# Recognition of a DUF4180 domain by a nanobody

Target, a DUF4180 domain-containing protein from Alphaproteobacteria: MSTYTLPAAGPPIATEDDARDVVGDALGQGAELVVIPVERLSPDFFRLGTGLAGAVLQKFTNYRLRVAIVGDISAYAAKSAPLRDFVRESNRRGEVRFLASEAEL

Starting nanobody: QVQLQESGGGLVQAGDSLRLSCTTSGSISSFGFVGWFRQAPGEEREFGASIKGDGRTYYADSVKGRFTISRDNAKNTVYLQMNSLKAEDTAVYYCAAFGLDPDDPLGEDLYWGQGTQVTVSS

Co-folded model of the target and the binder:
């Protein structure tokens, strides 16, 4: 499986257009899995009421790219039952996975 | 609306070369990438090669060392030079372009040509 891993350093993905750029980079390299460090996601991604998670992740799934979000989200999850539910369902489906570390890939 | 036109496909023998061309309606360097995907009968479309707006190139492992992607910005054309062709290279080859067009009412990110058939006989 060809994998595109974003570096942890860099501007956050804060808009649908930011996600589109990552999708383009992934597709242009022939990747099938995109690995996104939590540090590369806007905090608004984890606030489900903003709609950012849905908008960003839909871009990847439209092009059949799998996504692994890697890092500690416990501070976000502690404050949001909707986020905990979303993460649990997302991990169950397997198209988008939330993982503590790259070792879990 | 982005338009892509492929040409250069045909029937060749194993070991032969072909050069595919893809002419775009927009400037090549304005896209995130322009590249080639291919689809063999009964298979899903798969990545072959691409060239990014900044000139970097990428290749699927199955074609590395045999295929070369290049561009002519003045002609808005991307080329795929395919050398040492094998039977497993038989497919419809599609030009693809990825980029933002804020004026596109359909909001498309990825544009496709109609495809050109490449058939490699043993």
């Amino acid at each position: 499986m060809s994998t595109y891993t974003l570096p942890a350093a860099g501007p956050p993905i804060a808009t649908e257009d930011d996600a589109r750029d990552v999708v383009g980079d992934a597709l242009g390299q022939g990747a099938e899995l995109v690995v996104i460090p939590v540090e590369r996601l806007s905090p608004d991604f984890f606030r489900l009421g903003t709609g950012l998670a849905g908008a960003v992740l839909q871009k990847f799934t439209n092009y059949r790219l799998r996504v692994a979000i890697v890092g500690d989200i416990s501070a976000y999850a502690a404050k949001s039952a909707p986020l905990r539910d979303f993460v649990r369902e997302s991990n169950r489906r397997g198209e988008v996975r939330f993982l503590a570390s790259e070792a879990e890939l | 609306q982005v338009q892509l036109q492929e040409s250069g496909g045909g029937l060749v023998q194993a070991g032969d070369s072909l050069r595919l061309s893809c002419t775009t309606s927009g400037s090549i360097s304005s896209f995130g990438f322009v590249g080639w995907f291919r689809q063999a009968p009964g298979e899903e479309r798969e990545f072959g090669a691409s060239i990014k707006g900044d000139g970097r190139t990428y290749y699927a492992d199955s074609v590395k060392g045999r295929f070369t992607i290049s561009r002519d910005n003045a002609k808005n054309t991307v080329y795929l030079q395919m050398n040492s062709l094998k039977a497993e290279d038989t497919a419809v080859y599609y030009c693809a372009a990825f980029g933002l067009d804020p004026d596109d009412p359909l909001g498309e990110d990825l544009y496709w040509g109609q495809g050109t058939q490449v058939t490699v006989s043993s």

Numbering is sequential along each chain rather than by an antibody scheme. All structures and binding effects are computed, not measured, and may be mistaken.

The site centers on a target helix spanning R20 to Q29, with the adjoining loop residue G30 and, from another helical stretch, K59 and Y63. Its helical glycines, G24 and G28, leave the backbone exposed.

On the nanobody, F33 (CDR1) and F98 (CDR3) lie against target G24 and L27, while framework F47 covers G28 to G30. CDR2 meets target D25, G28 and Q29, and CDR3 also reaches R20, V23, K59 and Y63. This sequence is the first working design.

## Round 1: L100->W

The modelled interface with L100->W is likely on a par with that of the working design. Tryptophan at this CDR3 position rests against target R20, as leucine does. The extra bulk finds no new partner, and leucine stays.

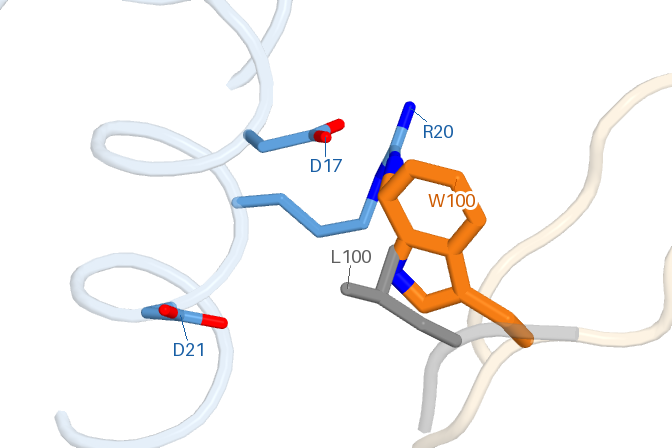
L100->W near target D17, R20 and D21, with the old side chain gray, the new one orange and target residues blue. Here and below, any dashes link polar atoms that lie close in one sampled model; the description keeps to bonds found in a majority of the models.

## Round 2: S50->E

Predicted binding after S50->E is greatly reduced. In CDR2, serine touches target G28 and hydrogen-bonds to its backbone. Glutamate yields no reliable model of the complex, perhaps because a long, charged side chain cannot fit so close to the helix. Serine stays.

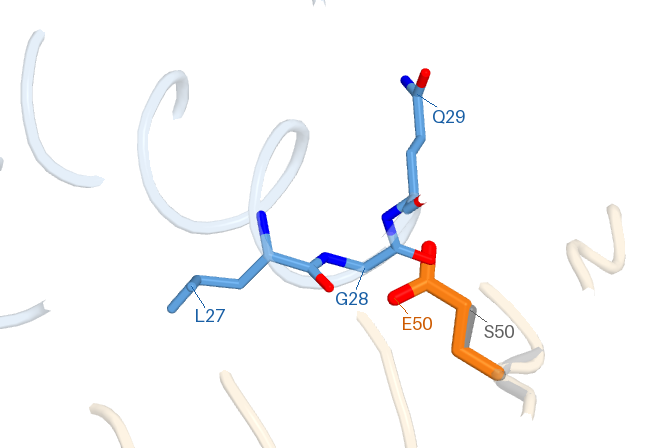
S50->E overlaid on the earlier design's pose, near target L27, G28 and Q29.

## Round 3: F33->Y

With F33->Y, computed affinity decreases. Phenylalanine covers target G24, L27 and G28. Tyrosine leaves G24 and L27 and hydrogen-bonds to D25 and Q29, while nanobody K52 loses its salt bridge to D25. The new polar bonds apparently do not repay the disturbed packing, so phenylalanine remains.

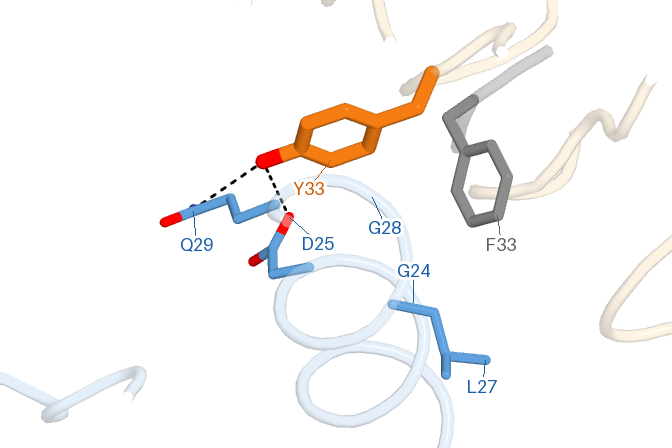
F33->Y beside target G24, D25, L27, G28 and Q29.

## Round 4: L100->I

Predicted affinity for the L100->I variant goes up. Isoleucine still leans on target R20, while nanobody G99 loses a backbone hydrogen bond to R20 and nanobody D109 loses its packing against Y63. These contacts do not explain the gain, although a beta-branched residue might steady the loop. I100 joins the working design.

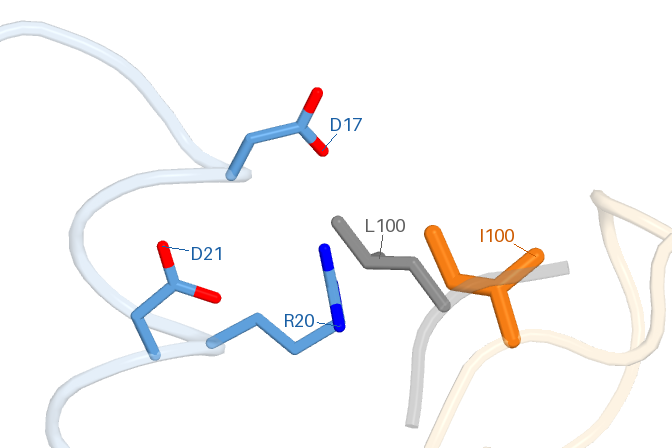
L100->I beside target D17, R20 and D21.

## Round 5: Y58->F

Introducing Y58->F leaves the modelled grip on the target about the same. Either CDR2 ring lies against target Q29, suggesting that the hydroxyl contributes little. The working design keeps tyrosine.

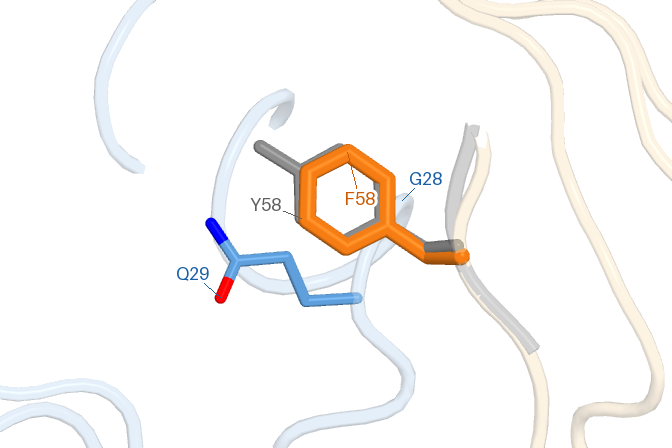
Y58->F next to target G28 and Q29.

## Round 6: F98->W

F98->W is expected to weaken binding. Phenylalanine spans target R20, V23, G24, L27 and Y63. Tryptophan gains G28 and a hydrogen bond to the G24 backbone, but gives up R20, V23 and Y63. Nanobody F33 also leaves L27, and I100 leaves R20. The larger ring seems to fit this hollow poorly and is not kept.

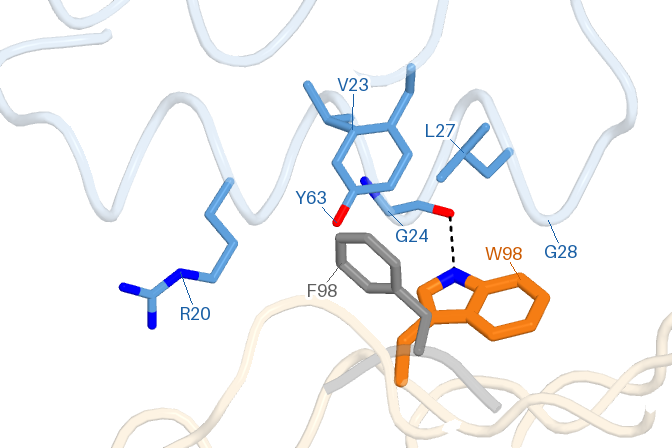
F98->W among target R20, V23, G24, L27, G28 and Y63.

## Round 7: L110->K

The modelled interface with L110->K is likely far poorer than the working design's. Leucine in CDR3 packs against target Y63 and forms a backbone hydrogen bond with it. Lysine gives no dependable bound structure, plausibly because it brings a charge into a hydrophobic contact. Leucine stays.

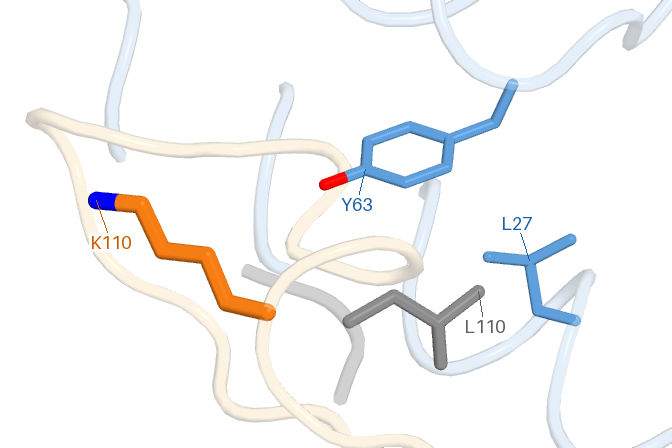
L110->K overlaid on the earlier design's pose, near target L27 and Y63.

## Round 8: L110->V

After L110->V, predicted binding falls steeply. Valine still touches target Y63, but the backbone hydrogen bond is absent. Being one carbon smaller than leucine, it may fill the space beside the ring inadequately. It is set aside.

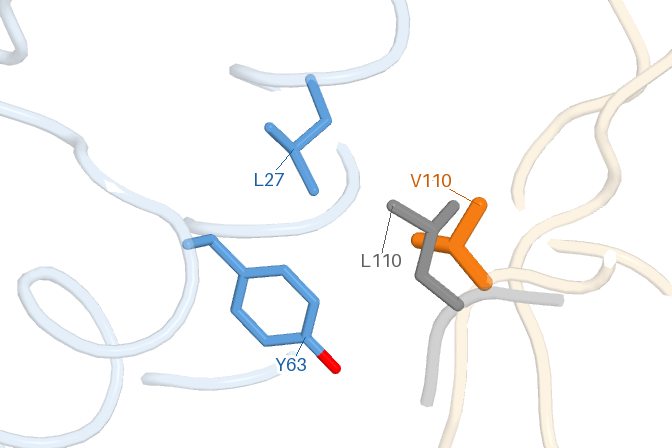
L110->V beside target L27 and Y63.

## Round 9: F33->Y

With F33->Y, now alongside I100, computed affinity decreases sharply. The ring again trades target G24 and L27 for D25 and Q29, hydrogen-bonding only to Q29. Nanobody K52 loses its salt bridge, and F98 comes away from R20. The hydroxyl appears to draw the ring off its nonpolar seat, and phenylalanine is retained.

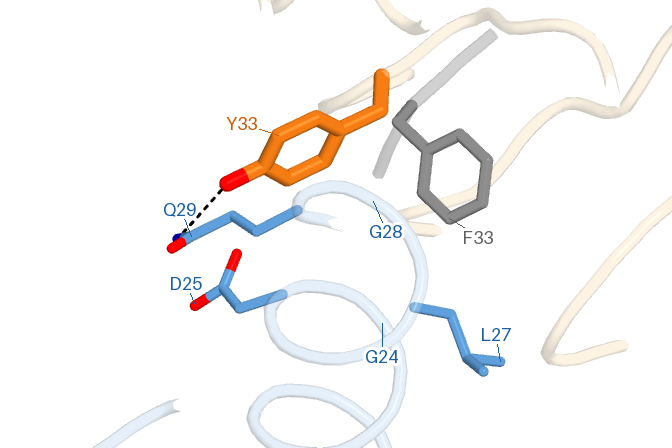
F33->Y near target G24, D25, L27, G28 and Q29.

## Round 10: L110->T

Predicted affinity for the L110->T variant goes down a long way. Threonine only grazes target L27 and Y63, without leucine's backbone hydrogen bond. Nanobody E108 takes over from D109 in pairing with K59 and also engages R20, suggesting a shifted loop. A small polar residue seems a poor anchor here, so leucine remains.

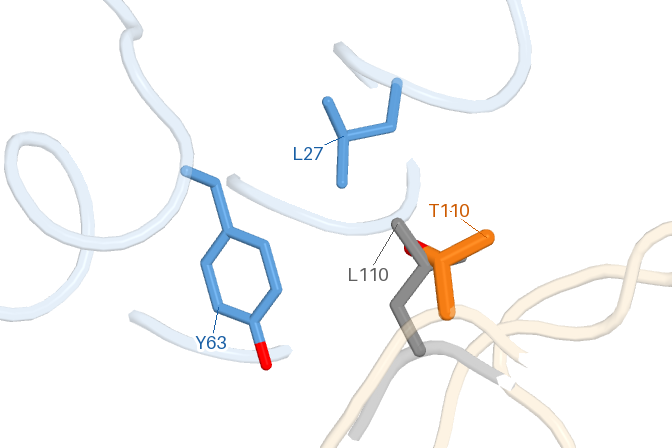
L110->T next to target L27 and Y63.

## Round 11: Y58->L

Introducing Y58->L greatly loosens the modelled grip. Leucine still meets target Q29, so the contacts alone do not account for the drop. Since phenylalanine is tolerated, a flat aromatic face against the glutamine is probably what matters. Tyrosine stays.

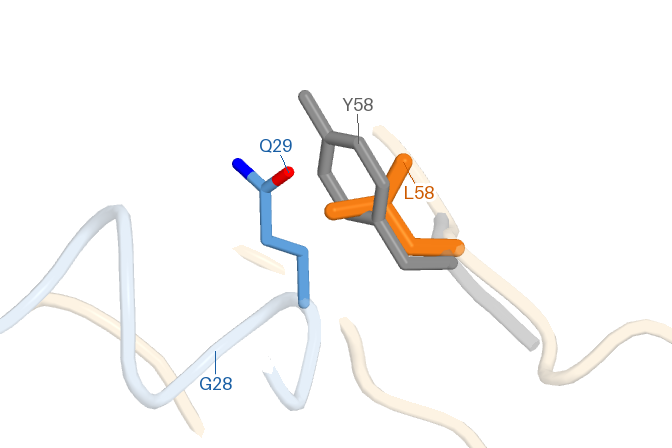
Y58->L beside target G28 and Q29.

## Round 12: G32->R

G32->R is expected to improve binding. Glycine at this CDR1 position has no steady contact with the target. Arginine lies along target D21 and G24 and forms salt bridges with D21 and D25. These acids sit one helical turn apart, a spacing that likely suits one guanidinium group. R32 is carried forward.

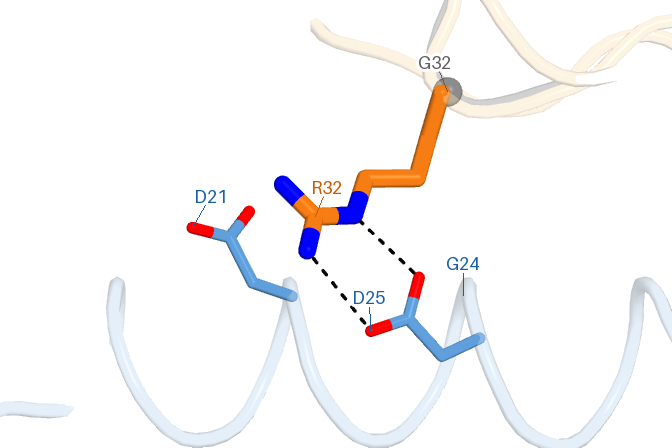
G32->R beside target D21, G24 and D25.

## Round 13: F98->P

The modelled interface with F98->P is likely much worse than the working design's, and no convincing bound arrangement emerges. Proline removes the ring that reaches from target R20 across L27 to Y63, and may also distort the base of CDR3. Phenylalanine is kept.

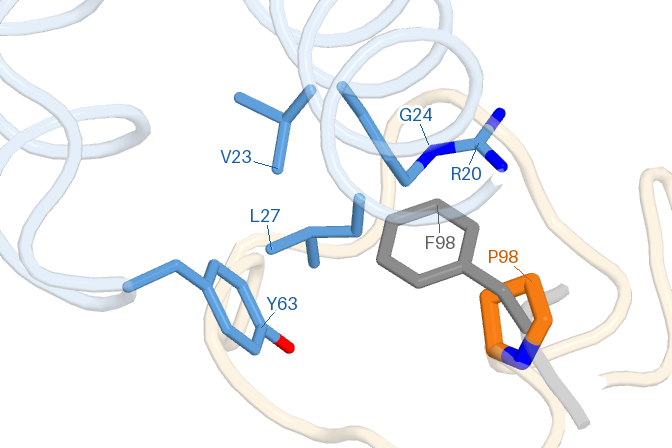
F98->P overlaid on the earlier design's pose, near target R20, V23, G24, L27 and Y63.

## Round 14: K52->F

Predicted binding after K52->F improves. This CDR2 residue exchanges a salt bridge with target D25 for packing against D25 and G28. With nanobody R32 already paired to D25, lysine's charge may be dispensable, and a ring can cover the flat surface at the glycine. F52 enters the working design.

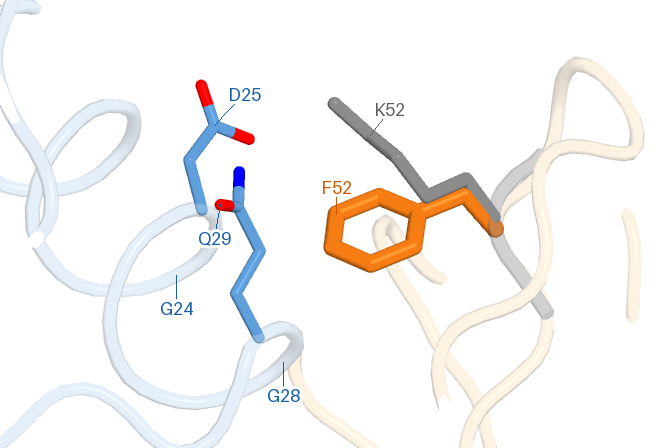
K52->F near target G24, D25, G28 and Q29.

## Round 15: L110->I

With L110->I, computed affinity roughly matches that of the working design. Isoleucine packs against target Y63 without leucine's backbone hydrogen bond, while nanobody D109 gains a hydrogen bond to Y63. The contrast with valine suggests that hydrophobic bulk matters, although the rest of the design has changed since that round. Leucine stays.

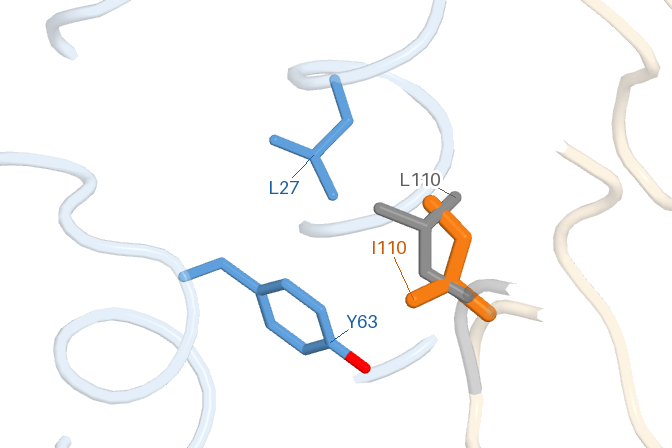
L110->I beside target L27 and Y63.

## Round 16: F52->Y

Predicted affinity for the F52->Y variant stays about the same. Tyrosine preserves the packing on target D25 and G28 and adds hydrogen bonds to the backbone of G24, D25 and G28. These may merely offset the cost of stripping water from the hydroxyl. Phenylalanine remains.

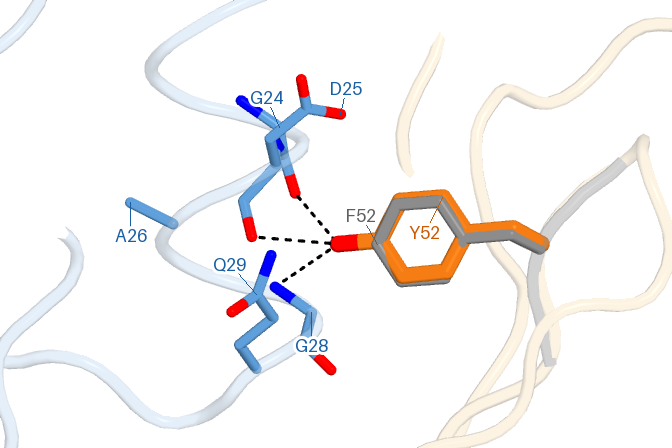
F52->Y near target G24, D25, A26, G28 and Q29.

## Round 17: F33->Q

Introducing F33->Q substantially loosens the modelled grip. Glutamine touches target G28 and hydrogen-bonds to the G24 backbone, but packing on G24 and L27 disappears, and nanobody R32 also leaves G24. As with tyrosine, polar bonding seems a poor exchange for nonpolar cover. Phenylalanine is retained.

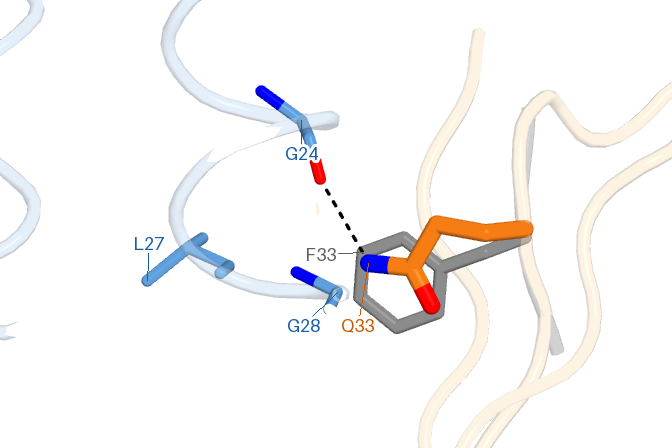
F33->Q beside target G24, L27 and G28.

## What the target asks of a binder

The best design overall carries G32->R, K52->F and L100->I. It is predicted to bind far better than the starting nanobody, and its interface is modelled with confidence.

Final nanobody: QVQLQESGGGLVQAGDSLRLSCTTSGSISSFRFVGWFRQAPGEEREFGASIFGDGRTYYADSVKGRFTISRDNAKNTVYLQMNSLKAEDTAVYYCAAFGIDPDDPLGEDLYWGQGTQVTVSS

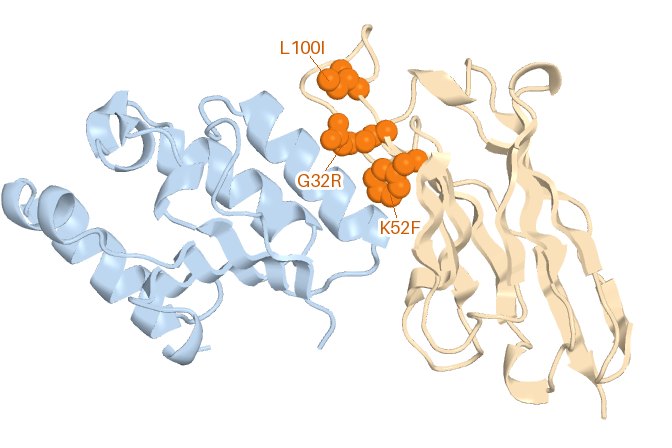
The whole final complex, with the target pale blue, the nanobody pale orange and side chains that differ from the start as orange spheres.

The predictions favor aromatic cover over the target's glycine-bearing helix. Nanobody positions 33 and 98 do best with phenylalanine against target G24 and L27. Either phenylalanine or tyrosine serves at 52, over target D25 and G28, and at 58, against Q29. Small S50 fits close to the G28 backbone, beside framework F47, which goes untested.

Around this core, they favor arginine at nanobody position 32 for target D21 and D25, isoleucine at 100 against R20, and leucine or isoleucine at 110 against Y63. Nanobody D109, also untested, pairs with target K59.

The choices to avoid, on these predictions, are polar groups at 33, glutamate at 50, loss of the ring at 58, tryptophan or proline at 98, and smaller or charged residues at 110. Added hydrogen bonds do not by themselves improve predicted binding, particularly when they displace a well-seated ring.